# A nanobody against a DUF1874 protein, mutant by mutant

A proline in a surface loop, flanked by leucine and isoleucine, marks the binding site on our target, a DUF1874 domain-containing protein from Acidithiobacillaceae. Every structure here, and every gain, loss or tie, is computed rather than measured.

Target sequence: MTIYLFNTAILTDYGTWRLSGPVAVTAVQELLHEGFQSAIGHQTTADYLTEILQLPIPLARIDAHLQVGDRAIVYRLHERQREGHLLSLAELRSTPFSFALLERLI

Starting nanobody: DVQLVESGGGLVQAGGSLGLSCAASGTHFSIDYKGWYRQAPGKQREMVATSNSGGRIIYADSAKGRFTISRDNAKNTVYLQMNSLKPEDTAVYYCNYMIVDSDGRYYAYWGQGTQVTVSS

Backbone model:
């Protein structure tokens, strides 16, 4: 059973999935403490997540494939994102966000 | 399996300097990040400085220009040189290692902490 850290809710295969939340920062910290794979592909996002989670978040561009029973913590921005536009660290700090839990059930 | 031991804490007057070290021992580890965090009474733990295996270093704004992180990979040790210390730097300082397994999973390890007290 693997837990991932995503910056978007991606369904990596056909199946039944559950998206729940919001997940408190303290609960995210505890879940990630048990071990996680990073799927955060942009340095400014990884830096900001390090700041808010108080835990180094590695930059990684992985081709994730969640198995049944795997989970992802999803960092969700509450503003529209344009394709190809990267927010600066300052912009990320001013953007409302939440964490969600994505689970593959089947 | 991995144990982290901090040393170098103590009492120092404002404007002084102090060097911290953290040594890792144990088996079967690949270390990507090493770093220092601190926690003052009644506050959340906060990052002070981190260094990754690629040489990227990040300092908290409160540490920039005064603190220097360095590492000795042969000894599995990370250091924090703290200069121009201020009373607000008073905290328990924890080292952190991020260890990665063969599947790319990251695990955080923390030391027990070392007290730094800066008197005015």
């Amino acid at each position: 059973m693997t837990i991932y850290l995503f910056n978007t809710a991606i369904l990596t295969d056909y199946g039944t999935w559950r998206l729940s939340g919001p997940v408190a920062v303290t609960a995210v910290q505890e879940l990630l403490h048990e071990g996680f794979q990073s799927a955060i592909g942009h340095q400014t996002t990884a830096d900001y997540l390090t700041e808010i989670l108080q835990l180094p978040i590695p930059l990684a561009r992985i081709d994730a494939h969640l198995q049944v029973g795997d989970r992802a913590i999803v960092y969700r921005l509450h503003e529209r994102q344009r394709e190809g536009h990267l927010l600066s660290l300052a912009e990320l700090r001013s953007t409302p966000f939440s964490f969600a839990l994505l689970e593959r059930l089947i | 399996d991995v144990q982290l031991v901090e040393s170098g804490g103590g009492l120092v007057q404002a404007g002084g300097s102090l060097g911290l070290s953290c040594a890792a021992s144990g088996t079967h580890f690949s270390i990507d990040y090493k770093g220092w965090y601190r926690q003052a009474p009644g506050k959340q733990r906060e990052m002070v400085a981190t260094s990754n295996s690629g040489g990227r270093i990040i300092y908290a704004d409160s540490a920039k220009g005064r603190f220097t992180i360095s590492r000795d990979n042969a000894k599995n040790t990370v250091y924090l040189q703290m200069n121009s210390l201020k009373p607000e730097d008073t905290a328990v300082y924890y080292c952190n290692y991020m260890i990665v397994d063969s599947d790319g999973r990251y695990y955080a390890y923390w030391g027990q902490g070392t007290q730094v007290t800066v008197s005015s």

That proline is the target's P56, and the binder's Y33 and M98 start out resting against it. Nearby, binder Y106 lies along the target strand that carries F36, while binder R56 reaches the helical residues Q43 and D47.

Each mutant is built on the incumbent, the best design so far, and compared with it. Mutations are always in the nanobody, which is numbered sequentially.

## R56→S

What happens when this CDR2 arginine shrinks to serine?

Result: The mutation is predicted to be severely damaging. Arginine packs against target Q43 and forms a salt bridge with D47. The mutant cannot be placed reliably on the target, but serine is plausibly too short to reach either partner.

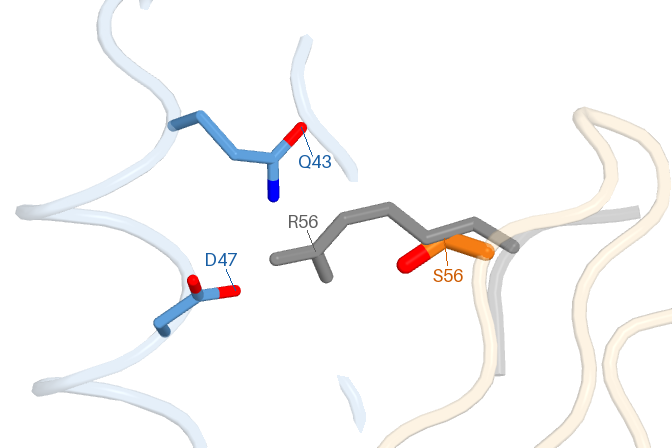
R56→S laid onto the earlier pose near target Q43 and D47, with the old side chain gray, the new one orange and target residues blue. Each close-up shows one of several predicted models, with close polar atoms joined by dashes; the text counts only contacts that most of the models share.

## Y107→N

Can asparagine stand in for this CDR3 tyrosine?

Result: The calculation strongly disfavors it. The tyrosine lies against target E34 and G35 in the starting design. No dependable model of the mutant complex emerges, so the cause remains uncertain.

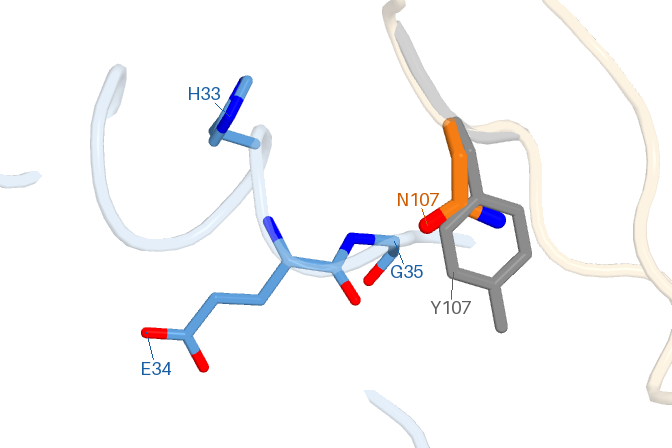
Y107→N laid onto the earlier pose beside target H33, E34 and G35.

## Y33→T and M98→Q

How do two polar side chains fare beside the target's proline loop?

Result: The predicted effect is strongly negative. In the incumbent, Y33 covers target P56 and P58, and M98 contacts target F36, L55 and P56. Polar groups may suit this greasy surface poorly, though the mutant's placement is uncertain and neither mutation can be blamed alone.

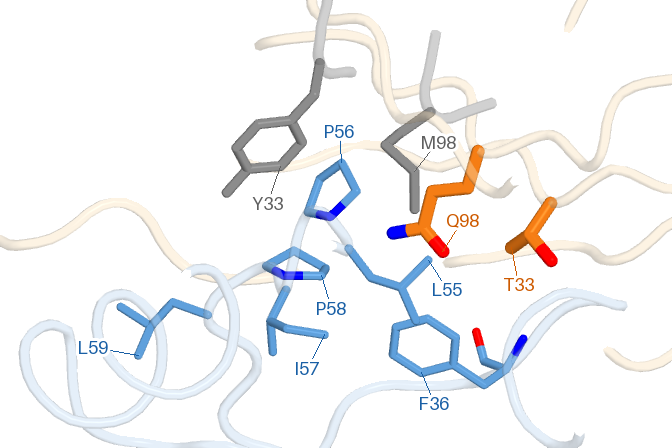
Y33→T and M98→Q with target F36 and the loop from L55 to L59.

## Y33→W and T50→S

What about a larger ring in CDR1 and a smaller side chain in CDR2?

Result: This mutant is predicted to bind more weakly. Tryptophan keeps the tyrosine's contact with target P56 but loses P58, which may explain the decline. Binder position 50 only grazes target P56, whether threonine or serine.

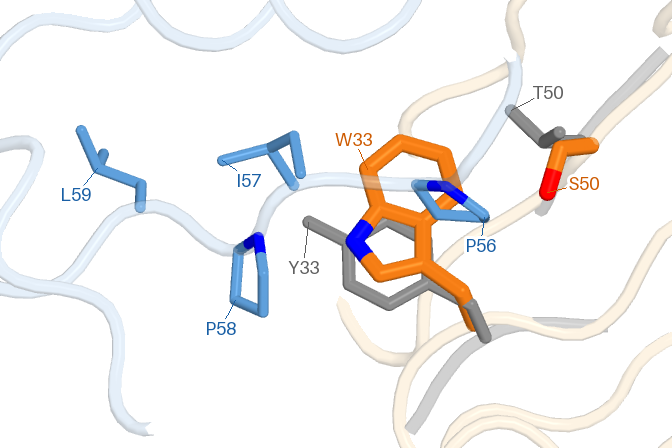
Y33→W and T50→S near target P56, I57, P58 and L59.

## Y33→R and Y106→R

Can arginines replace two interface tyrosines?

Result: The pair is predicted to destabilize the complex greatly. Both tyrosines touch target P58, and Y106 also packs against target F36 and shares a backbone hydrogen bond with it. No convincing binding mode remains, perhaps because flexible, charged side chains cover these nonpolar rings poorly.

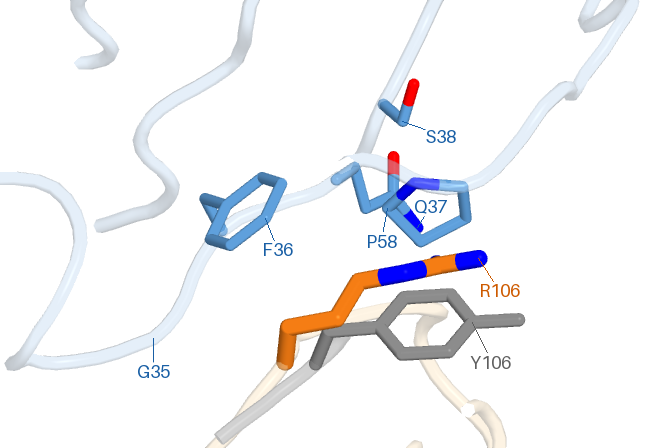
Y106→R laid onto the earlier pose near target F36, Q37 and P58.

## I58→L and A108→F

What follows from reshaping a CDR2 side chain and adding a ring to CDR3?

Result: The combination is predicted to be advantageous, and it becomes the incumbent. Alanine hardly reaches target H33 and L55, whereas phenylalanine nestles against L32, H33, F36, L55 and P56. Leucine trades a faint contact with target D47 for packing against target T50.

The neighbors adjust: binder M98 leaves target F36 and L55 and picks up P58, while binder W110 gains target L55. Filling a largely hydrophobic patch is a likely benefit, although the two mutations are not tested separately.

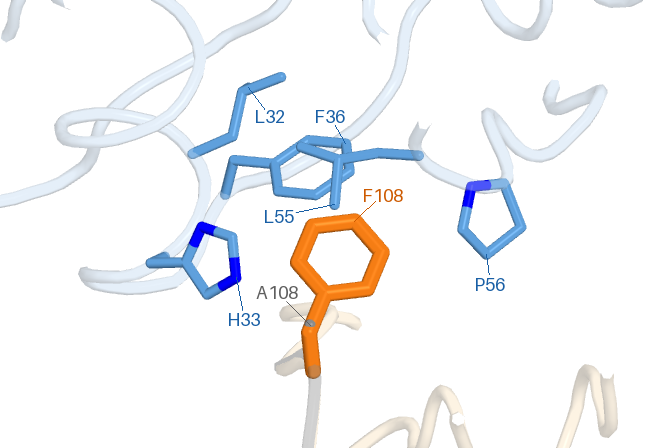
A108→F among target L32, H33, F36, L55 and P56.

## G104→N and Y107→Q

How does CDR3 respond to two amide side chains?

Result: The predicted effect is negative. Glutamine only brushes target E34 and G35, where tyrosine packs, and position 104 stays peripheral. Binder R105 also loses a hydrogen bond to target T2 and settles against G35 and F36. Either shift could contribute.

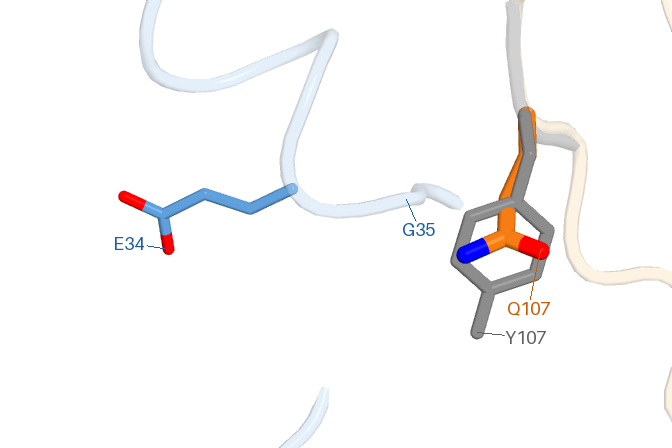
Y107→Q beside target E34 and G35.

## D103→F

Does it matter if this CDR3 aspartate becomes phenylalanine?

Result: The swap is predicted to be tolerated, without improving on the incumbent. A backbone hydrogen bond to target Q37 fades to a light touch, while binder R105 exchanges its bond to target T2 for packing against Q37. Neither bond appears essential here.

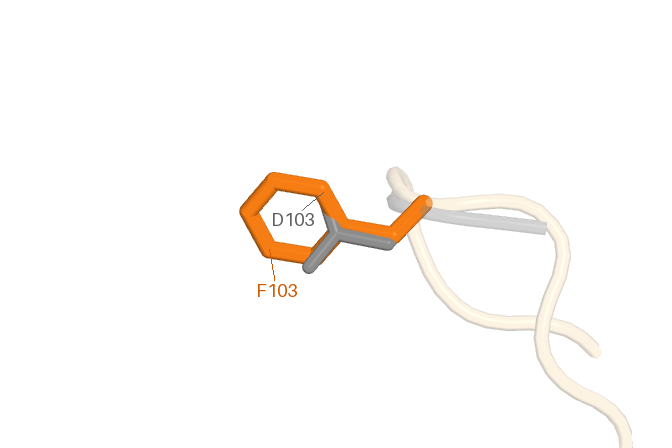
D103→F, with no target residue close enough to draw.

## D32→E and Y106→K

What do a longer acid in CDR1 and a lysine in CDR3 do together?

Result: Much weaker binding is predicted, with no trustworthy pose. Binder D32 scarcely meets target P58, whereas Y106 packs against both F36 and P58. Losing the ring is therefore the likelier cause, though it is not isolated.

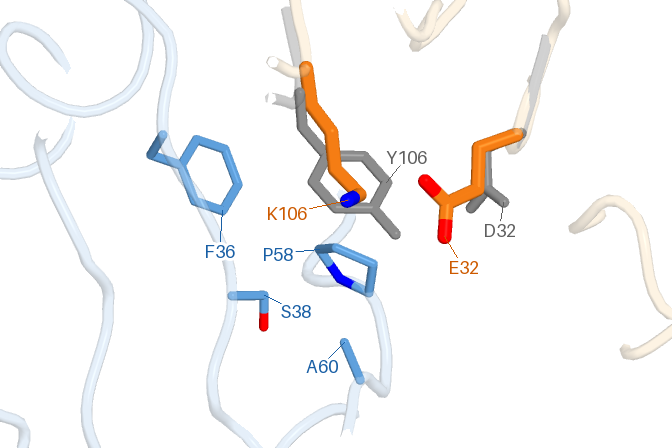
D32→E and Y106→K laid onto the earlier pose near target F36, S38, P58 and A60.

## D32→L and R105→Y

Suppose two charged residues give way to leucine and tyrosine?

Result: The mutant is heavily disfavored by the calculation. Leucine loses the aspartate's marginal contact with target P58. Tyrosine hydrogen-bonds to target T2, as arginine does, and adds packing against T2, F36 and Q37. These contacts do not explain so large a drop.

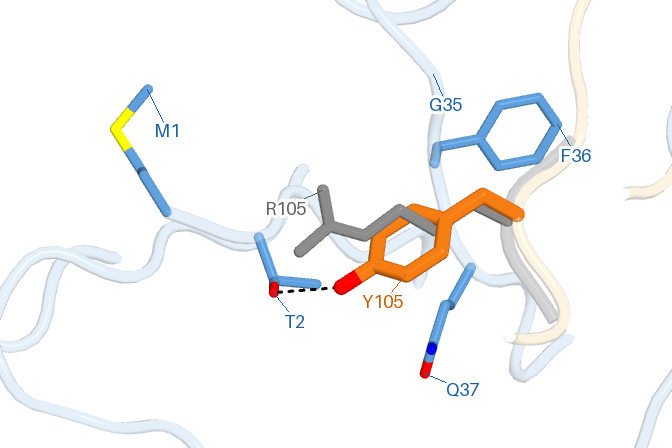
R105→Y near target T2, F36 and Q37.

## N96→Y and Y106→L

What if CDR3 gains a tyrosine at one position and loses one at another?

Result: The exchange is predicted to be highly damaging, and the binding mode becomes unclear. N96 sits against target P56, where tyrosine might be too bulky. Leucine, although hydrophobic, may also fail to reproduce the flat surface that Y106 offers target F36 and P58.

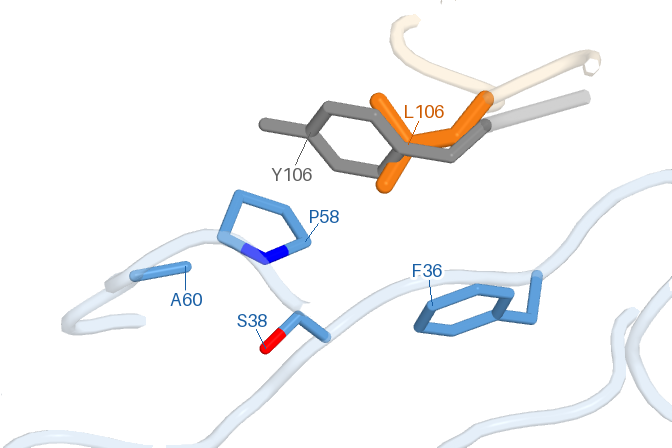
Y106→L with target F36, S38, P58 and A60.

## F108→Y

What difference does one hydroxyl make?

Result: The mutant is predicted to bind more tightly and takes over as the incumbent. Tyrosine preserves the ring's contacts with target L32, H33, F36, L55 and P56, and adds a hydrogen bond to the P56 backbone. That bond probably explains the gain: even a proline in a greasy patch offers a carbonyl oxygen to a well-placed donor.

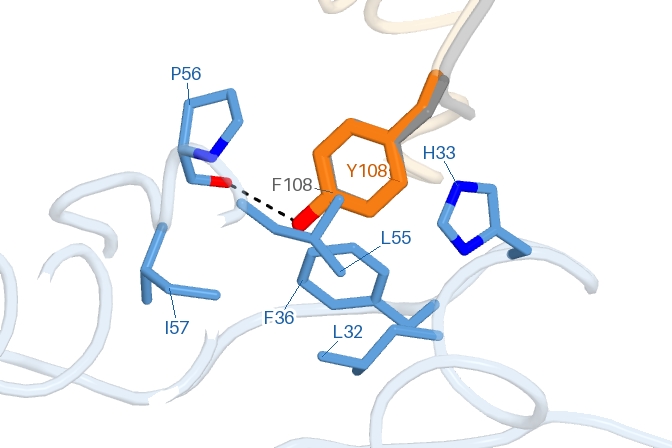
F108→Y among target L32, H33, F36, L55, P56 and I57.

## N96→G and R105→L

How does CDR3 handle one side chain removed and another made nonpolar?

Result: These mutations are predicted to destabilize the complex. Glycine gives up the asparagine's packing against target P56, and binder Y37 loses that proline too. Leucine packs against target F36 and Q37, which arginine only skims in the incumbent, but this apparently does not compensate.

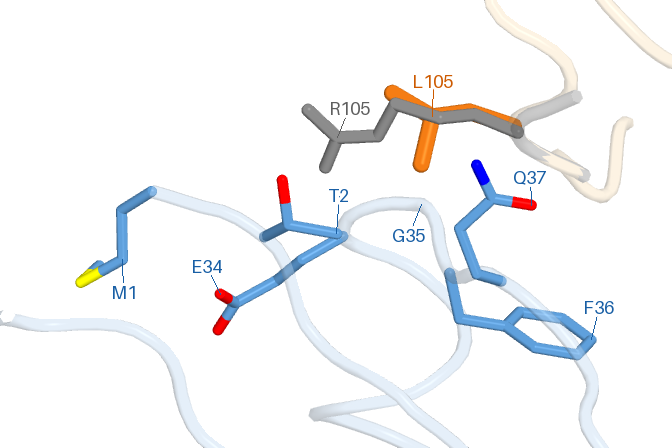
R105→L near target T2, G35, F36 and Q37.

## D103→W and R105→H

What comes of putting tryptophan and histidine near the target strand?

Result: The predicted effect is neutral, so the incumbent stays. Both original residues make only glancing contacts in the incumbent. Tryptophan forms a backbone hydrogen bond to target Q37, and histidine both bonds to and packs against it. Extra contacts at this edge seem to count for little.

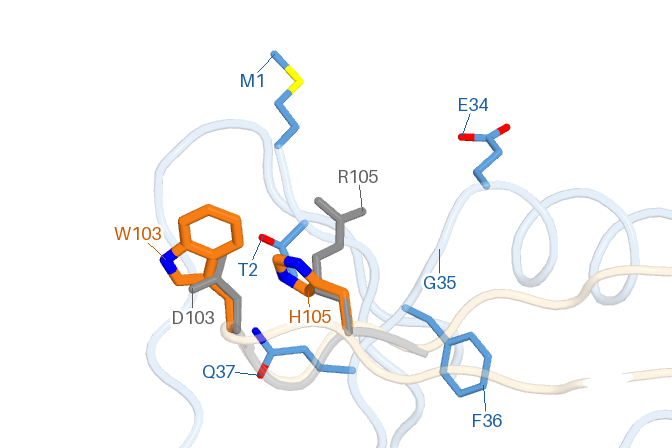
D103→W and R105→H near target T2, G35, F36 and Q37.

## I57→T

Does a more polar residue at this CDR2 position change anything?

Result: Predicted binding is about the same, and the mutation is not kept. Neither isoleucine nor threonine makes a lasting contact with the target, which fits the outcome.

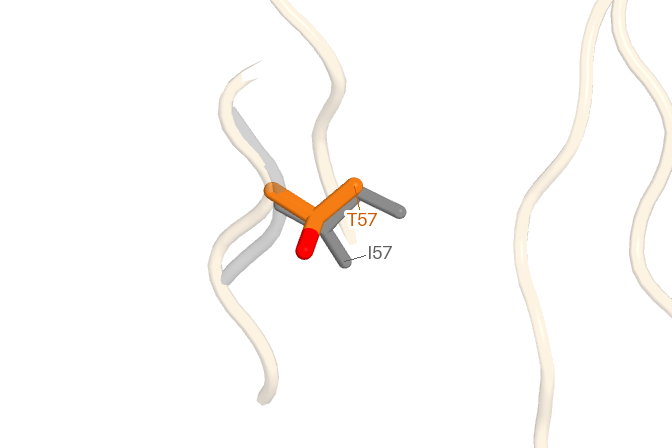
Binder I57→T, with no target residue near enough to show.

## Y33→I

Can a branched hydrocarbon replace the CDR1 ring?

Result: Isoleucine is predicted to be tolerated, though the incumbent keeps its tyrosine. Binder positions 33 and 98 both lose contact with target P56. New contacts may offset this: binder K34 meets target P56, binder N52 hydrogen-bonds to target D47, and binder S53 touches target L59.

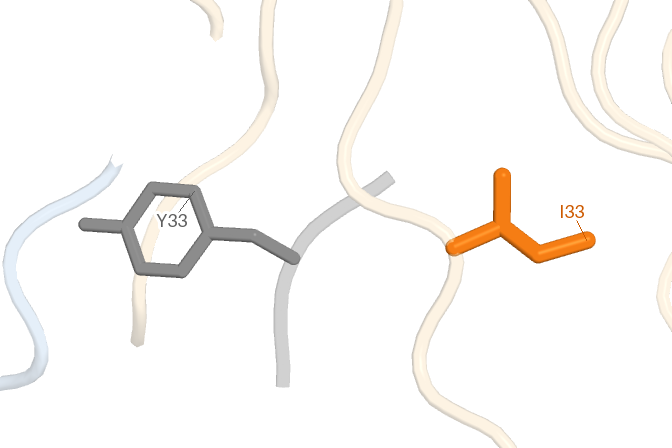
Y33→I with the old binder laid onto the new pose and no target residue close enough to draw.

## R56→N and M98→L

What happens with an amide in place of arginine and leucine in place of methionine?

Result: The pair is predicted to stabilize the complex and is carried forward. Asparagine still packs against target Q43 and replaces the D47 salt bridge with a hydrogen bond, so a charge appears unnecessary. Leucine retains methionine's contacts with target P56 and P58.

Binder Y33 now hydrogen-bonds to target Q43 and to the backbone of target I57, against which it also packs. The benefit may lie in this unmutated neighbor, but it cannot be assigned to either mutation alone.

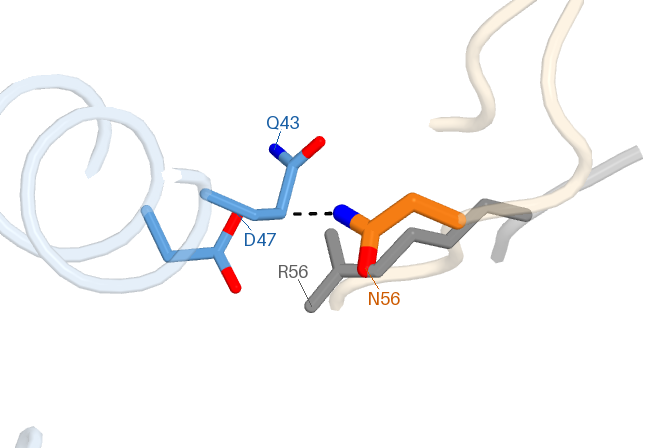
R56→N beside target Q43 and D47.

## Y108→H

Can a smaller, more polar ring do the tyrosine's job?

Result: The calculation disfavors it by a wide margin. Histidine keeps the hydrogen bond to the target's P56 backbone and the packing against F36, L55 and P56, but loses L32 and H33. Binder W110 also loses its hydrogen bond to target H33, while binder Y33 gains target P58. Spanning the gap from loop to helix seems to matter.

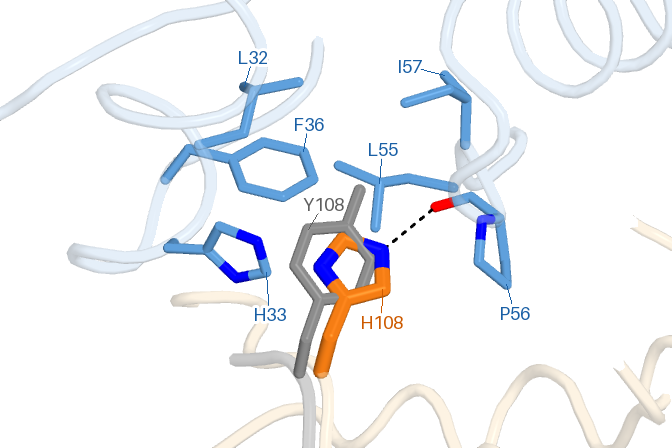
Y108→H among target L32, H33, F36, L55 and P56.

## Y107→N on the current incumbent

How does this mutation fare now that the interface has changed?

Result: This time it is predicted to be tolerated, though it is not adopted. Tyrosine packs against target G35, whereas asparagine only grazes E34 and G35, and binder Y33 loses its bond to target Q43. The same mutation is predicted to be severely damaging in the starting design, so contacts gained since then may make this ring dispensable.

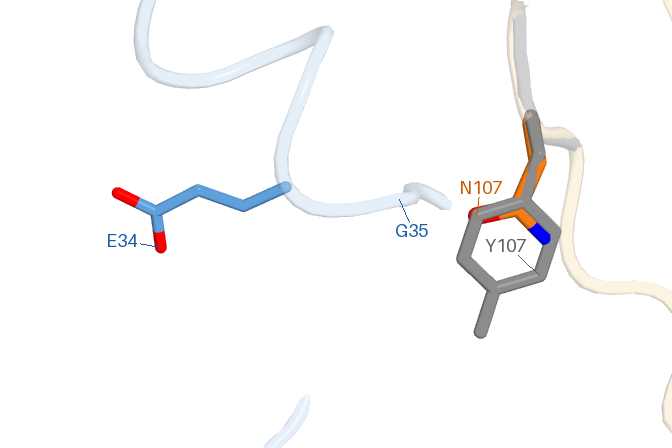
Y107→N beside target E34 and G35.

## The final design

The best design carries R56→N, I58→L, M98→L and A108→Y, the last by way of phenylalanine. It has a confidently modelled interface and is predicted to bind far more tightly than the start.

Final sequence: DVQLVESGGGLVQAGGSLGLSCAASGTHFSIDYKGWYRQAPGKQREMVATSNSGGNILYADSAKGRFTISRDNAKNTVYLQMNSLKPEDTAVYYCNYLIVDSDGRYYYYWGQGTQVTVSS

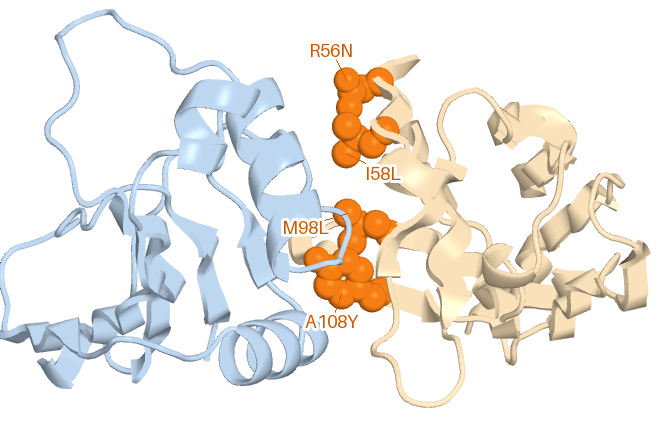
The final complex, with the target pale blue, the binder pale orange and side chains that differ from the start as orange spheres.

## What this target wants

The predictions favor nonpolar cover over the target's F36, L55, P56 and P58, secured by hydrogen bonds to the loop's backbone. The clearest preference is tyrosine at binder position 108, which reaches target L32 and H33 while bonding to P56. Binder Y106 also looks worth keeping: every mutant replacing it is strongly disfavored, although each carries a second mutation.

Around the prolines, the favored binder has Y33, Y37, N96 and L98, with isoleucine tolerated at 33. Facing target Q43 and D47, position 56 appears to need a polar side chain that reaches both, such as asparagine or arginine, while binder L58 packs against target D47 and T50.

The calculations argue against histidine at binder position 108, serine at 56, and combinations that strip packing from the prolines or put charges against them. Binder positions 57 and 103 look permissive, extra contacts from 105 bring no predicted gain in the pairs tried, and the need for a ring at 107 depends on the rest of the interface.